User: The target is a bacterial Activator of Hsp90 ATPase homologue 1/2-like C-terminal domain-containing protein.

Target sequence: MTMEDREVHTTRTIAAPRERVFTAWTDPVQLARWWGPNGFTNTIHRFELKPEGVWDFTMHGPNGQDFHNTCVFKLIEPPGYLEFDHLKEIHFYKAMVHFIEVDGGTRIEWTMRFDTAKELAPIRSFIERANEENMDRLEAILYGREVSRPNVSNP

Starting minibinder: MSERLRELLMRRYEKKVRYNGEMAPLFFNPPLTEETDRAYYRKGREFDREMAEVNRLIEEEEAR

In silico complex, binder last:
């Protein structure tokens, strides 16, 4: 088994400077508006942006279900890198996010690394699609659009 | 944008929202079992088929 069998990779180039994109990931007021796939909202209970700081939140699903999540920040290097661990008894993962300055904006390179390929395999397709939707919602915030409305560029 | 295209785009969005609601309990609170794994694969295949059809309708409408 390879590292790629344990990892989901999501990339997106956004027409905004790195500082704006990084702030959208690290300002809890902004993050609460876009974190999660289509149909989800969230409530942030704790957001301690420092090494070993806790990020506690509840995801609110479209069917009225709530899912509590705890993350721990590991490395924060503004404006170019963010690393956090998602704490879950069954679905632990490390998130590693690079914010790369490019012509026309910022390239986001987001890796989610799970403990095993076995746990990732059945959920990979869902996570890949959910992460793409999450990036669409981030774009909406940065471009001043409604997060919950469809946009014509997203098949 | 035509009214038909707007309706198809909203239909696609609603299917994505429904899929996310169906998968979330399996992702966030999984008992990791063969039954849970099969449910992920089955729901994923069903969703793929639904998306292929709505995307086909959208492409046809955009080509008009």
């Amino acid at each position: 088994m390879t590292m790629e069998d344990r990892e989901v990779h999501t990339t997106r180039t956004i027409a905004a400077p790195r500082e704006r994109v990084f702030t959208a990931w690290t300002d809890p007021v902004q993050l609460a508006r876009w974190w999660g796939p289509n149909g989800f909202t969230n409530t942030i209970h704790r957001f301690e942006l420092k090494p070993e700081g806790v990020w506690d939140f509840t995801m609110h699903g479209p069917n009225g279900q709530d899912f509590h999540n705890t993350c721990v920040f590991k490395l924060i290097e503004p404006p170019g890198y963010l690393e956090f661990d998602h704490l879950k008894e069954i679905h632990f993962y490390k998130a590693m996010v690079h914010f790369i300055e490019v012509d026309g904006g910022t390239r986001i390179e987001w890796t989610m690394r799970f403990d095993t390929a076995k746990e990732l395999a059945p959920i990979r397709s869902f996570i890949e699609r959910a992460n793409e939707e999450n990036m669409d919602r981030l774009e909406a915030i940065l471009y001043g659009r409604e997060v919950s409305r469809p946009n014509v560029s997203n098949p | 944008m035509s009214e038909r295209l707007r309706e198809l785009l909203m239909r696609r969005y609603e299917k994505k929202v429904r899929y996310n609601g169906e998968m979330a309990p399996l992702f966030f609170n999984p008992p990791l079992t063969e039954e849970t794994d099969r449910a992920y694969y089955r729901k994923g295949r069903e969703f793929d088929r639904e998306m292929a059809e709505v995307n086909r309708l959208i492409e046809e409408e955009e080509a008009r």

Model: All structures and binding effects here are model predictions, so experiments might show something different.

User: Would the binder's F28H variant be predicted to bind less well than the starting design?

Model: Yes, far less well. F28, in the binder's first helix, rests against target F67 and N69, and its backbone hydrogen-bonds to target K88. With histidine, the complex has no reliable predicted arrangement. A smaller, more polar ring probably makes a poor partner for F67. The starting design remains the current lead.

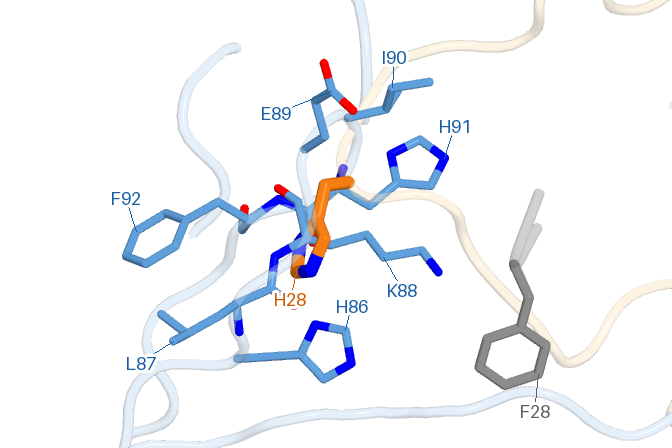
F28H overlaid on the earlier design's pose near target K88, I90 and H91, with the old side chain gray, the new one orange and target residues blue. Each close-up shows one of several predicted models, with close polar atoms joined by dashes; the text follows the consensus of the predictions, so the two can differ.

User: Is the V17H variant predicted to be worse at binding than the current lead?

Model: Yes, far worse. V17, also in the first helix, nestles against target loop residues N38, G39 and P62. Histidine keeps G39 and P62 but loses N38, and binder N20 comes away from target F40. The ring may fit poorly where a compact, nonpolar side chain sits, disturbing its neighbour.

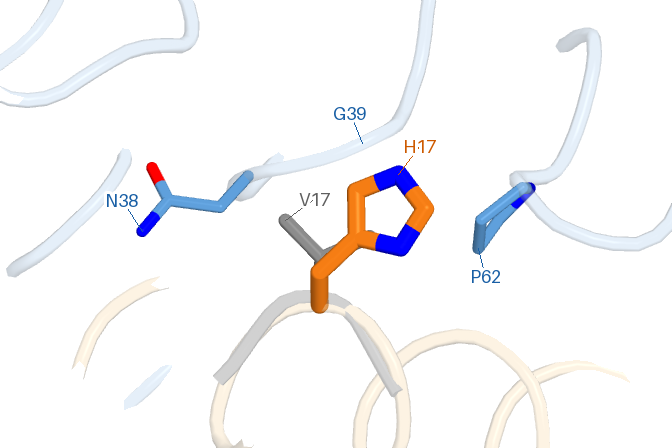
V17H beside target N38, G39 and P62.

User: Is Y13N expected to be a favourable change for binding?

Model: It comes out neutral, so the lead stands. Y13, in the first helix, lies against target N38 and P150 and hydrogen-bonds to the backbone of target S148. Asparagine trades all that for a hydrogen bond to N38, while binder L9 and M10 lose target V152 and P150. Either the new bond compensates or those contacts with the target's tail contribute little.

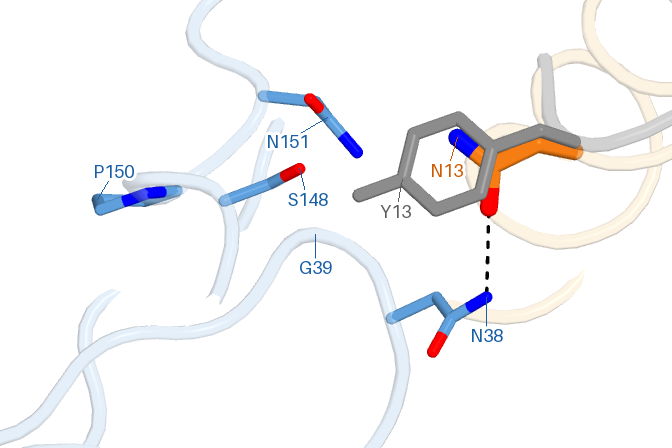
Y13N with target N38, S148 and P150.

User: Does N55L weaken predicted binding?

Model: Yes, it does. N55, in the binder's second helix, only grazes target P155, and leucine makes no lasting contact with the target. So small a change in contacts doesn't explain the loss.

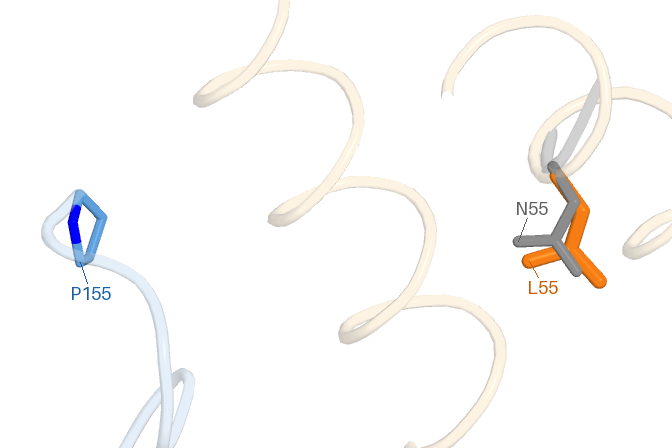
N55L near target P155.

User: Would Y19H with D37I be a predicted gain or loss?

Model: Neither one, and the pair isn't carried forward. In the first helix, Y19 leans on target F126, whereas histidine hydrogen-bonds to target R129 instead. In the second helix, position 37 meets target P122 as either aspartate or isoleucine. A polar contact may be standing in for an aromatic one, though the mutations could also be offsetting each other.

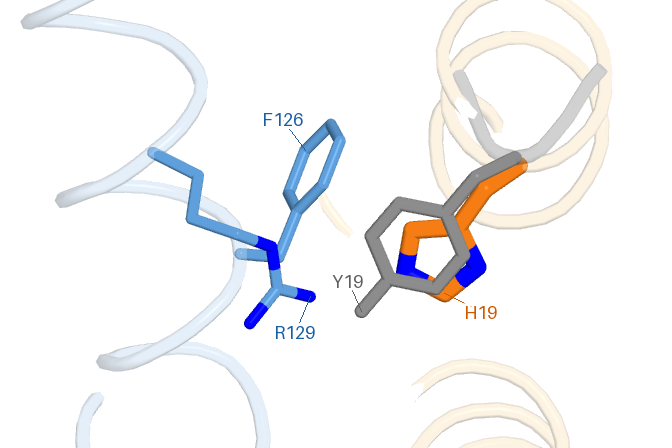
Y19H with target F126 and R129.

User: Say we engineer V17S into the binder. Gain, loss or no real change in the prediction?

Model: Loss. Serine only brushes target N38, G39 and P62, where valine sits snugly, and a new contact between binder R6 and target V152 doesn't make up for it. With histidine also faring poorly, this spot seems to want a nonpolar side chain of about valine's size.

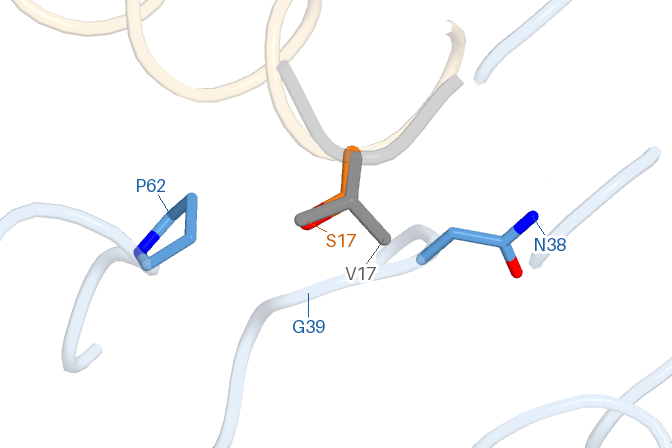
V17S beside target N38, G39 and P62.

User: Would a variant with F27T and N55V be expected to bind less well than the current lead?

Model: Yes, far less well. F27, in the first helix, fits among target H91, I123, F126 and I127, while binder N55 hardly reaches target P155. The variant has no dependable modelled placement. Threonine probably leaves that largely hydrophobic pocket underfilled, but leucine at 55 is costly by itself, so N55V may share the blame.

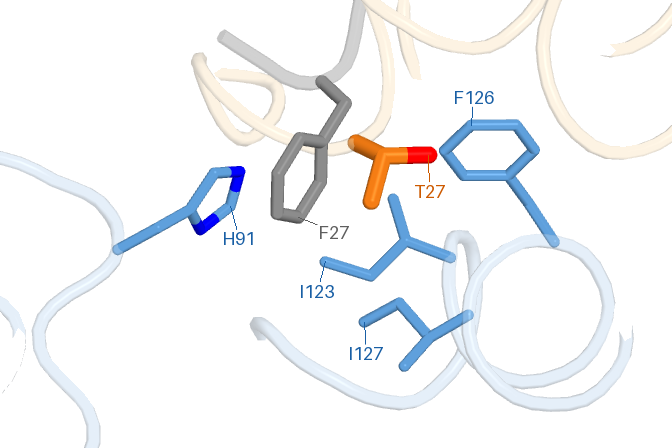
F27T overlaid on the earlier design's pose, with target H91, I123, F126 and I127.

User: Is the N20H variant computed to be worse at binding?

Model: Yes, far worse. N20, in the first helix, sits against target P37, F40 and F126 and hydrogen-bonds to target E133 and the backbone of target N38. Histidine keeps P37, F126 and the E133 bond and reaches target R129 and A130, but gives up F40 and the N38 bond. The small amide seems suited to bridging the target's loop and helix, and extra contact with the helix is no substitute.

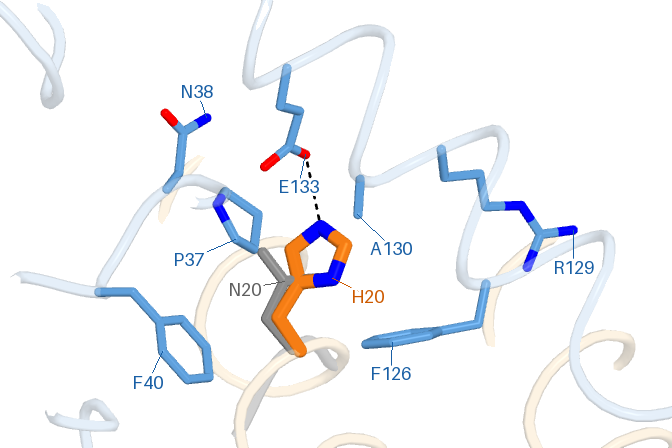
N20H among target P37, N38, F40, F126, R129 and E133.

User: Do the predictions count V17A with N20Y as favourable?

Model: No, strongly unfavourable. Alanine at 17 scarcely reaches target N38, G39 and P62. Tyrosine at 20 spreads onto target R129, A130 and E133 and hydrogen-bonds to the R129 backbone, but asparagine's bonds to N38 and E133 are gone. Binder F28 also loses target N69. Either mutation could be responsible, as both echo earlier losses: too little side chain at 17, and a ring replacing the amide at 20.

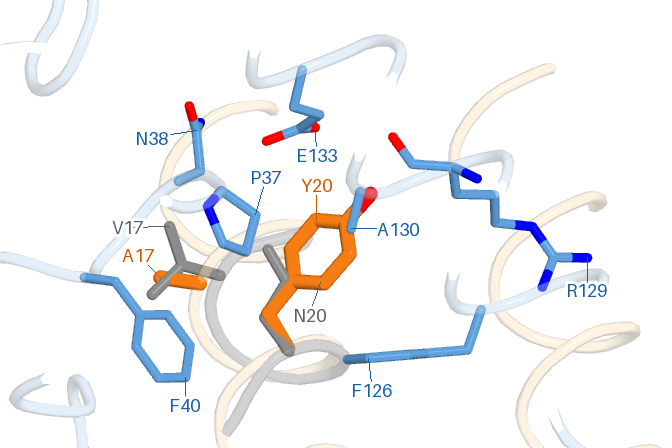
N20Y, in the variant with V17A, among target P37, N38, F40, F126, R129 and E133.

User: Does K16P with F28L weaken modelled binding?

Model: Yes, it does. Binder K16 lies against target E133, while proline meets target R129 instead. Leucine at 28 keeps target F67 but loses N69 and the backbone bond to K88. Binder E14 gains a salt bridge to target R149, yet the variant still falls behind. Proline may strain the first helix, and leucine lacks phenylalanine's broad face, but their effects can't be separated.

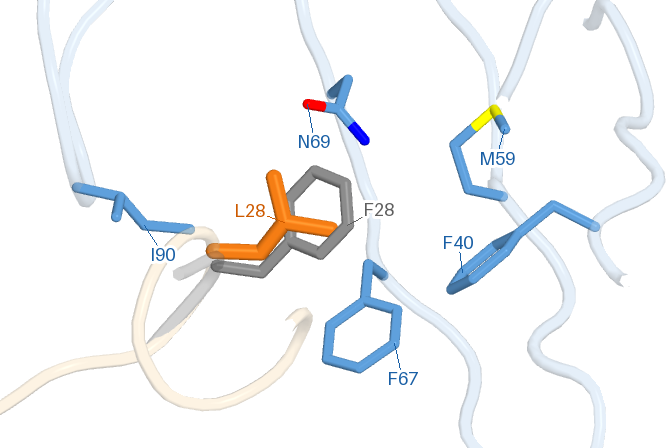
F28L with target F40, F67, N69 and I90.

User: Would M1L with R12F be a gain or a loss in predicted binding?

Model: A loss. At the binder's N-terminus, leucine settles against target V152, which methionine only skims. R12, in the first helix, lightly touches target N151, V152, N154 and P155, and phenylalanine holds no consistent contact. Exposing a hydrophobic ring in place of a charge could be costly, but these marginal contacts offer no clear explanation.

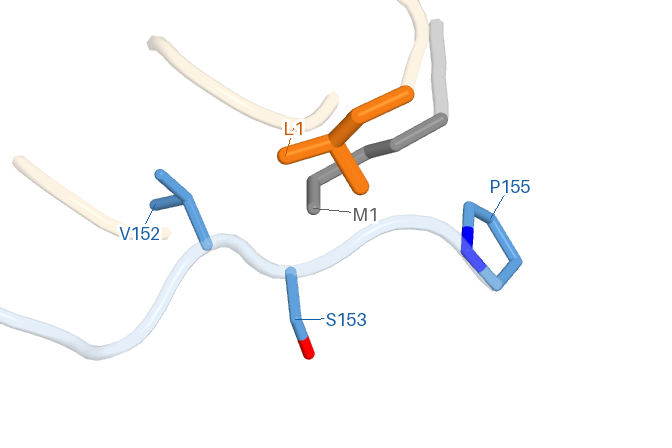
M1L near target V152, S153 and P155.

User: Say we combine K16P and N55L. Gain, loss or no real change in the prediction?

Model: A large loss. In the current lead, K16 contacts target E133 and N55 grazes target P155, but this variant can't be placed on the target with confidence. N55L is already unfavourable alone. Proline, which lacks the backbone NH a helix relies on, plausibly adds to the damage.

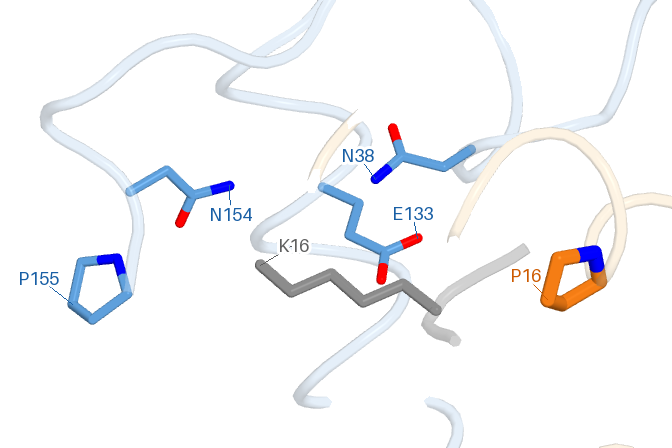
K16P overlaid on the earlier design's pose, near target N38 and E133.

User: Would the F47H variant be predicted to bind less well than the current lead?

Model: No, about as well, and the lead is unchanged. F47, in the second helix, rests on target R129, which histidine only brushes. The backbone hydrogen bond from binder G21 to target Q65 also disappears. Neither contact appears essential.

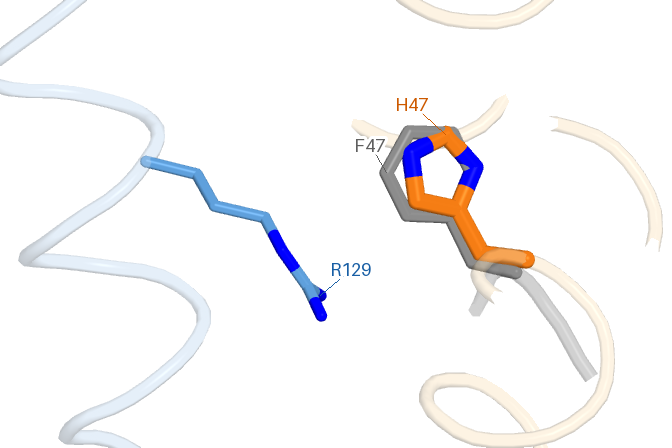
F47H beside target R129.

User: Is the variant with E14D and P30Y expected to be worse at binding?

Model: No, it's better, and it becomes the current lead. E14, in the first helix, has no persistent target contact, whereas aspartate forms a salt bridge with target R149. P30, in the loop between the binder's helices, lies against target I90 and H91, while tyrosine just grazes I90. Binder N29 gains target F67, and G21 loses its bond to target Q65. The charge pair may help, as may freeing the loop from proline's rigidity, but neither mutation can take the credit alone.

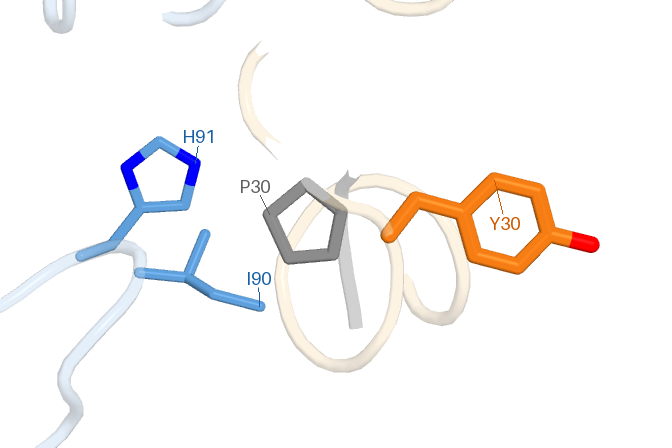
P30Y near target I90 and H91.

User: On that lead, is Y30I with M51Y predicted to be favourable?

Model: No, strongly unfavourable. Isoleucine at 30 only skims target I90 and H91. M51, in the second helix, lightly touches target R129, and tyrosine there keeps no regular contact. Binder K16 gains a salt bridge to target E133 and binder P31 meets I90, while N20 shifts from target F40 to F126. Losing F40 recalls V17H and N20H, but the contacts don't show which mutation does the harm.

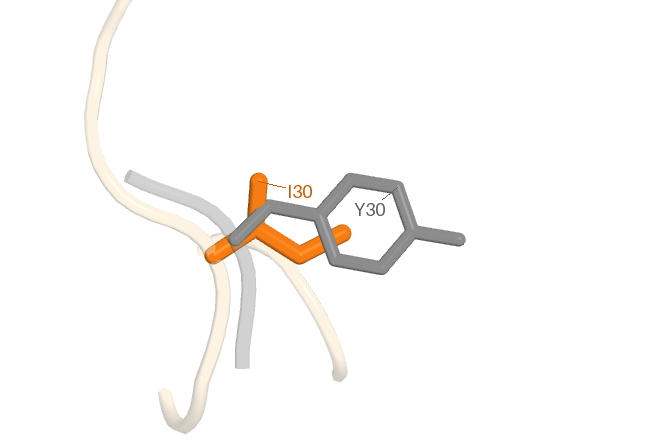
Y30I, with no target residue close enough to be drawn.

User: Does Y30S weaken the current lead's predicted binding?

Model: No, it strengthens it, and this variant takes the lead. Serine, like tyrosine, hardly touches target I90, so the contacts don't explain the gain. A small polar residue may simply suit this loop better than a bulky one.

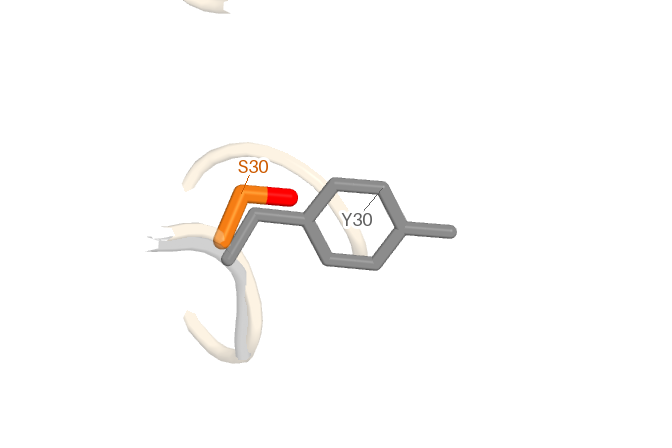
Y30S, with no target residue near enough to be shown.

User: Which design is best overall, and what does this target want from a binder?

Model: The best is that last variant, which carries E14D and P30S relative to the start and is predicted to bind far better.

Final sequence: MSERLRELLMRRYDKKVRYNGEMAPLFFNSPLTEETDRAYYRKGREFDREMAEVNRLIEEEEAR

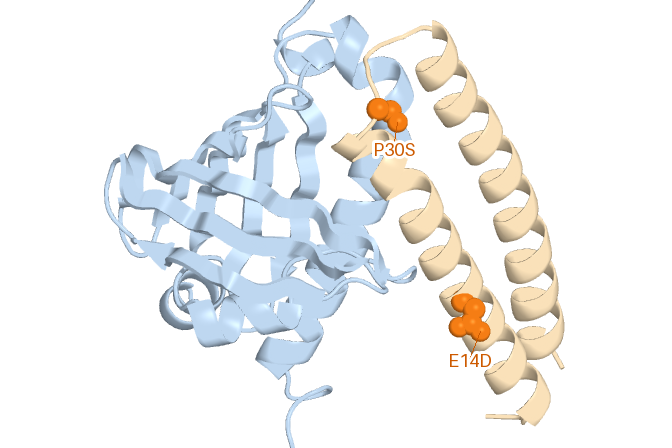
The whole final complex, with the target pale blue, the binder pale orange and side chains that differ from the start as orange spheres.

Its interface is confidently modelled, though the D14 salt bridge to target R149 is not among its contacts, so the role of E14D stays uncertain.

The predictions favor keeping the face of the binder's first helix intact. That means compact, nonpolar V17 against target N38, G39 and P62, and the small amide of N20 bonding to target E133 and the N38 backbone. It also means phenylalanine at 28 against target F67, N69 and K88, and probably at 27, among target H91, F114, I123, F126 and I127.

Around that core, binder A24, P25 and N29 cover target F67. From the second helix, D37, Y40 and Y41 meet target P122, and D48 pairs with target R129, although most of these supporting positions go untested. Binder positions 13 and 47 tolerate the polar replacements tried, 19 and 37 tolerate a joint change, and loop position 30 does best with serine.

The predictions argue against rings at 20, polar or undersized residues at 17, and replacing phenylalanine at 27 or 28. Variants with proline at 16, or with new hydrophobic side chains at the peripheral positions 12, 51 and 55, also fare poorly, though among these only N55L is seen alone.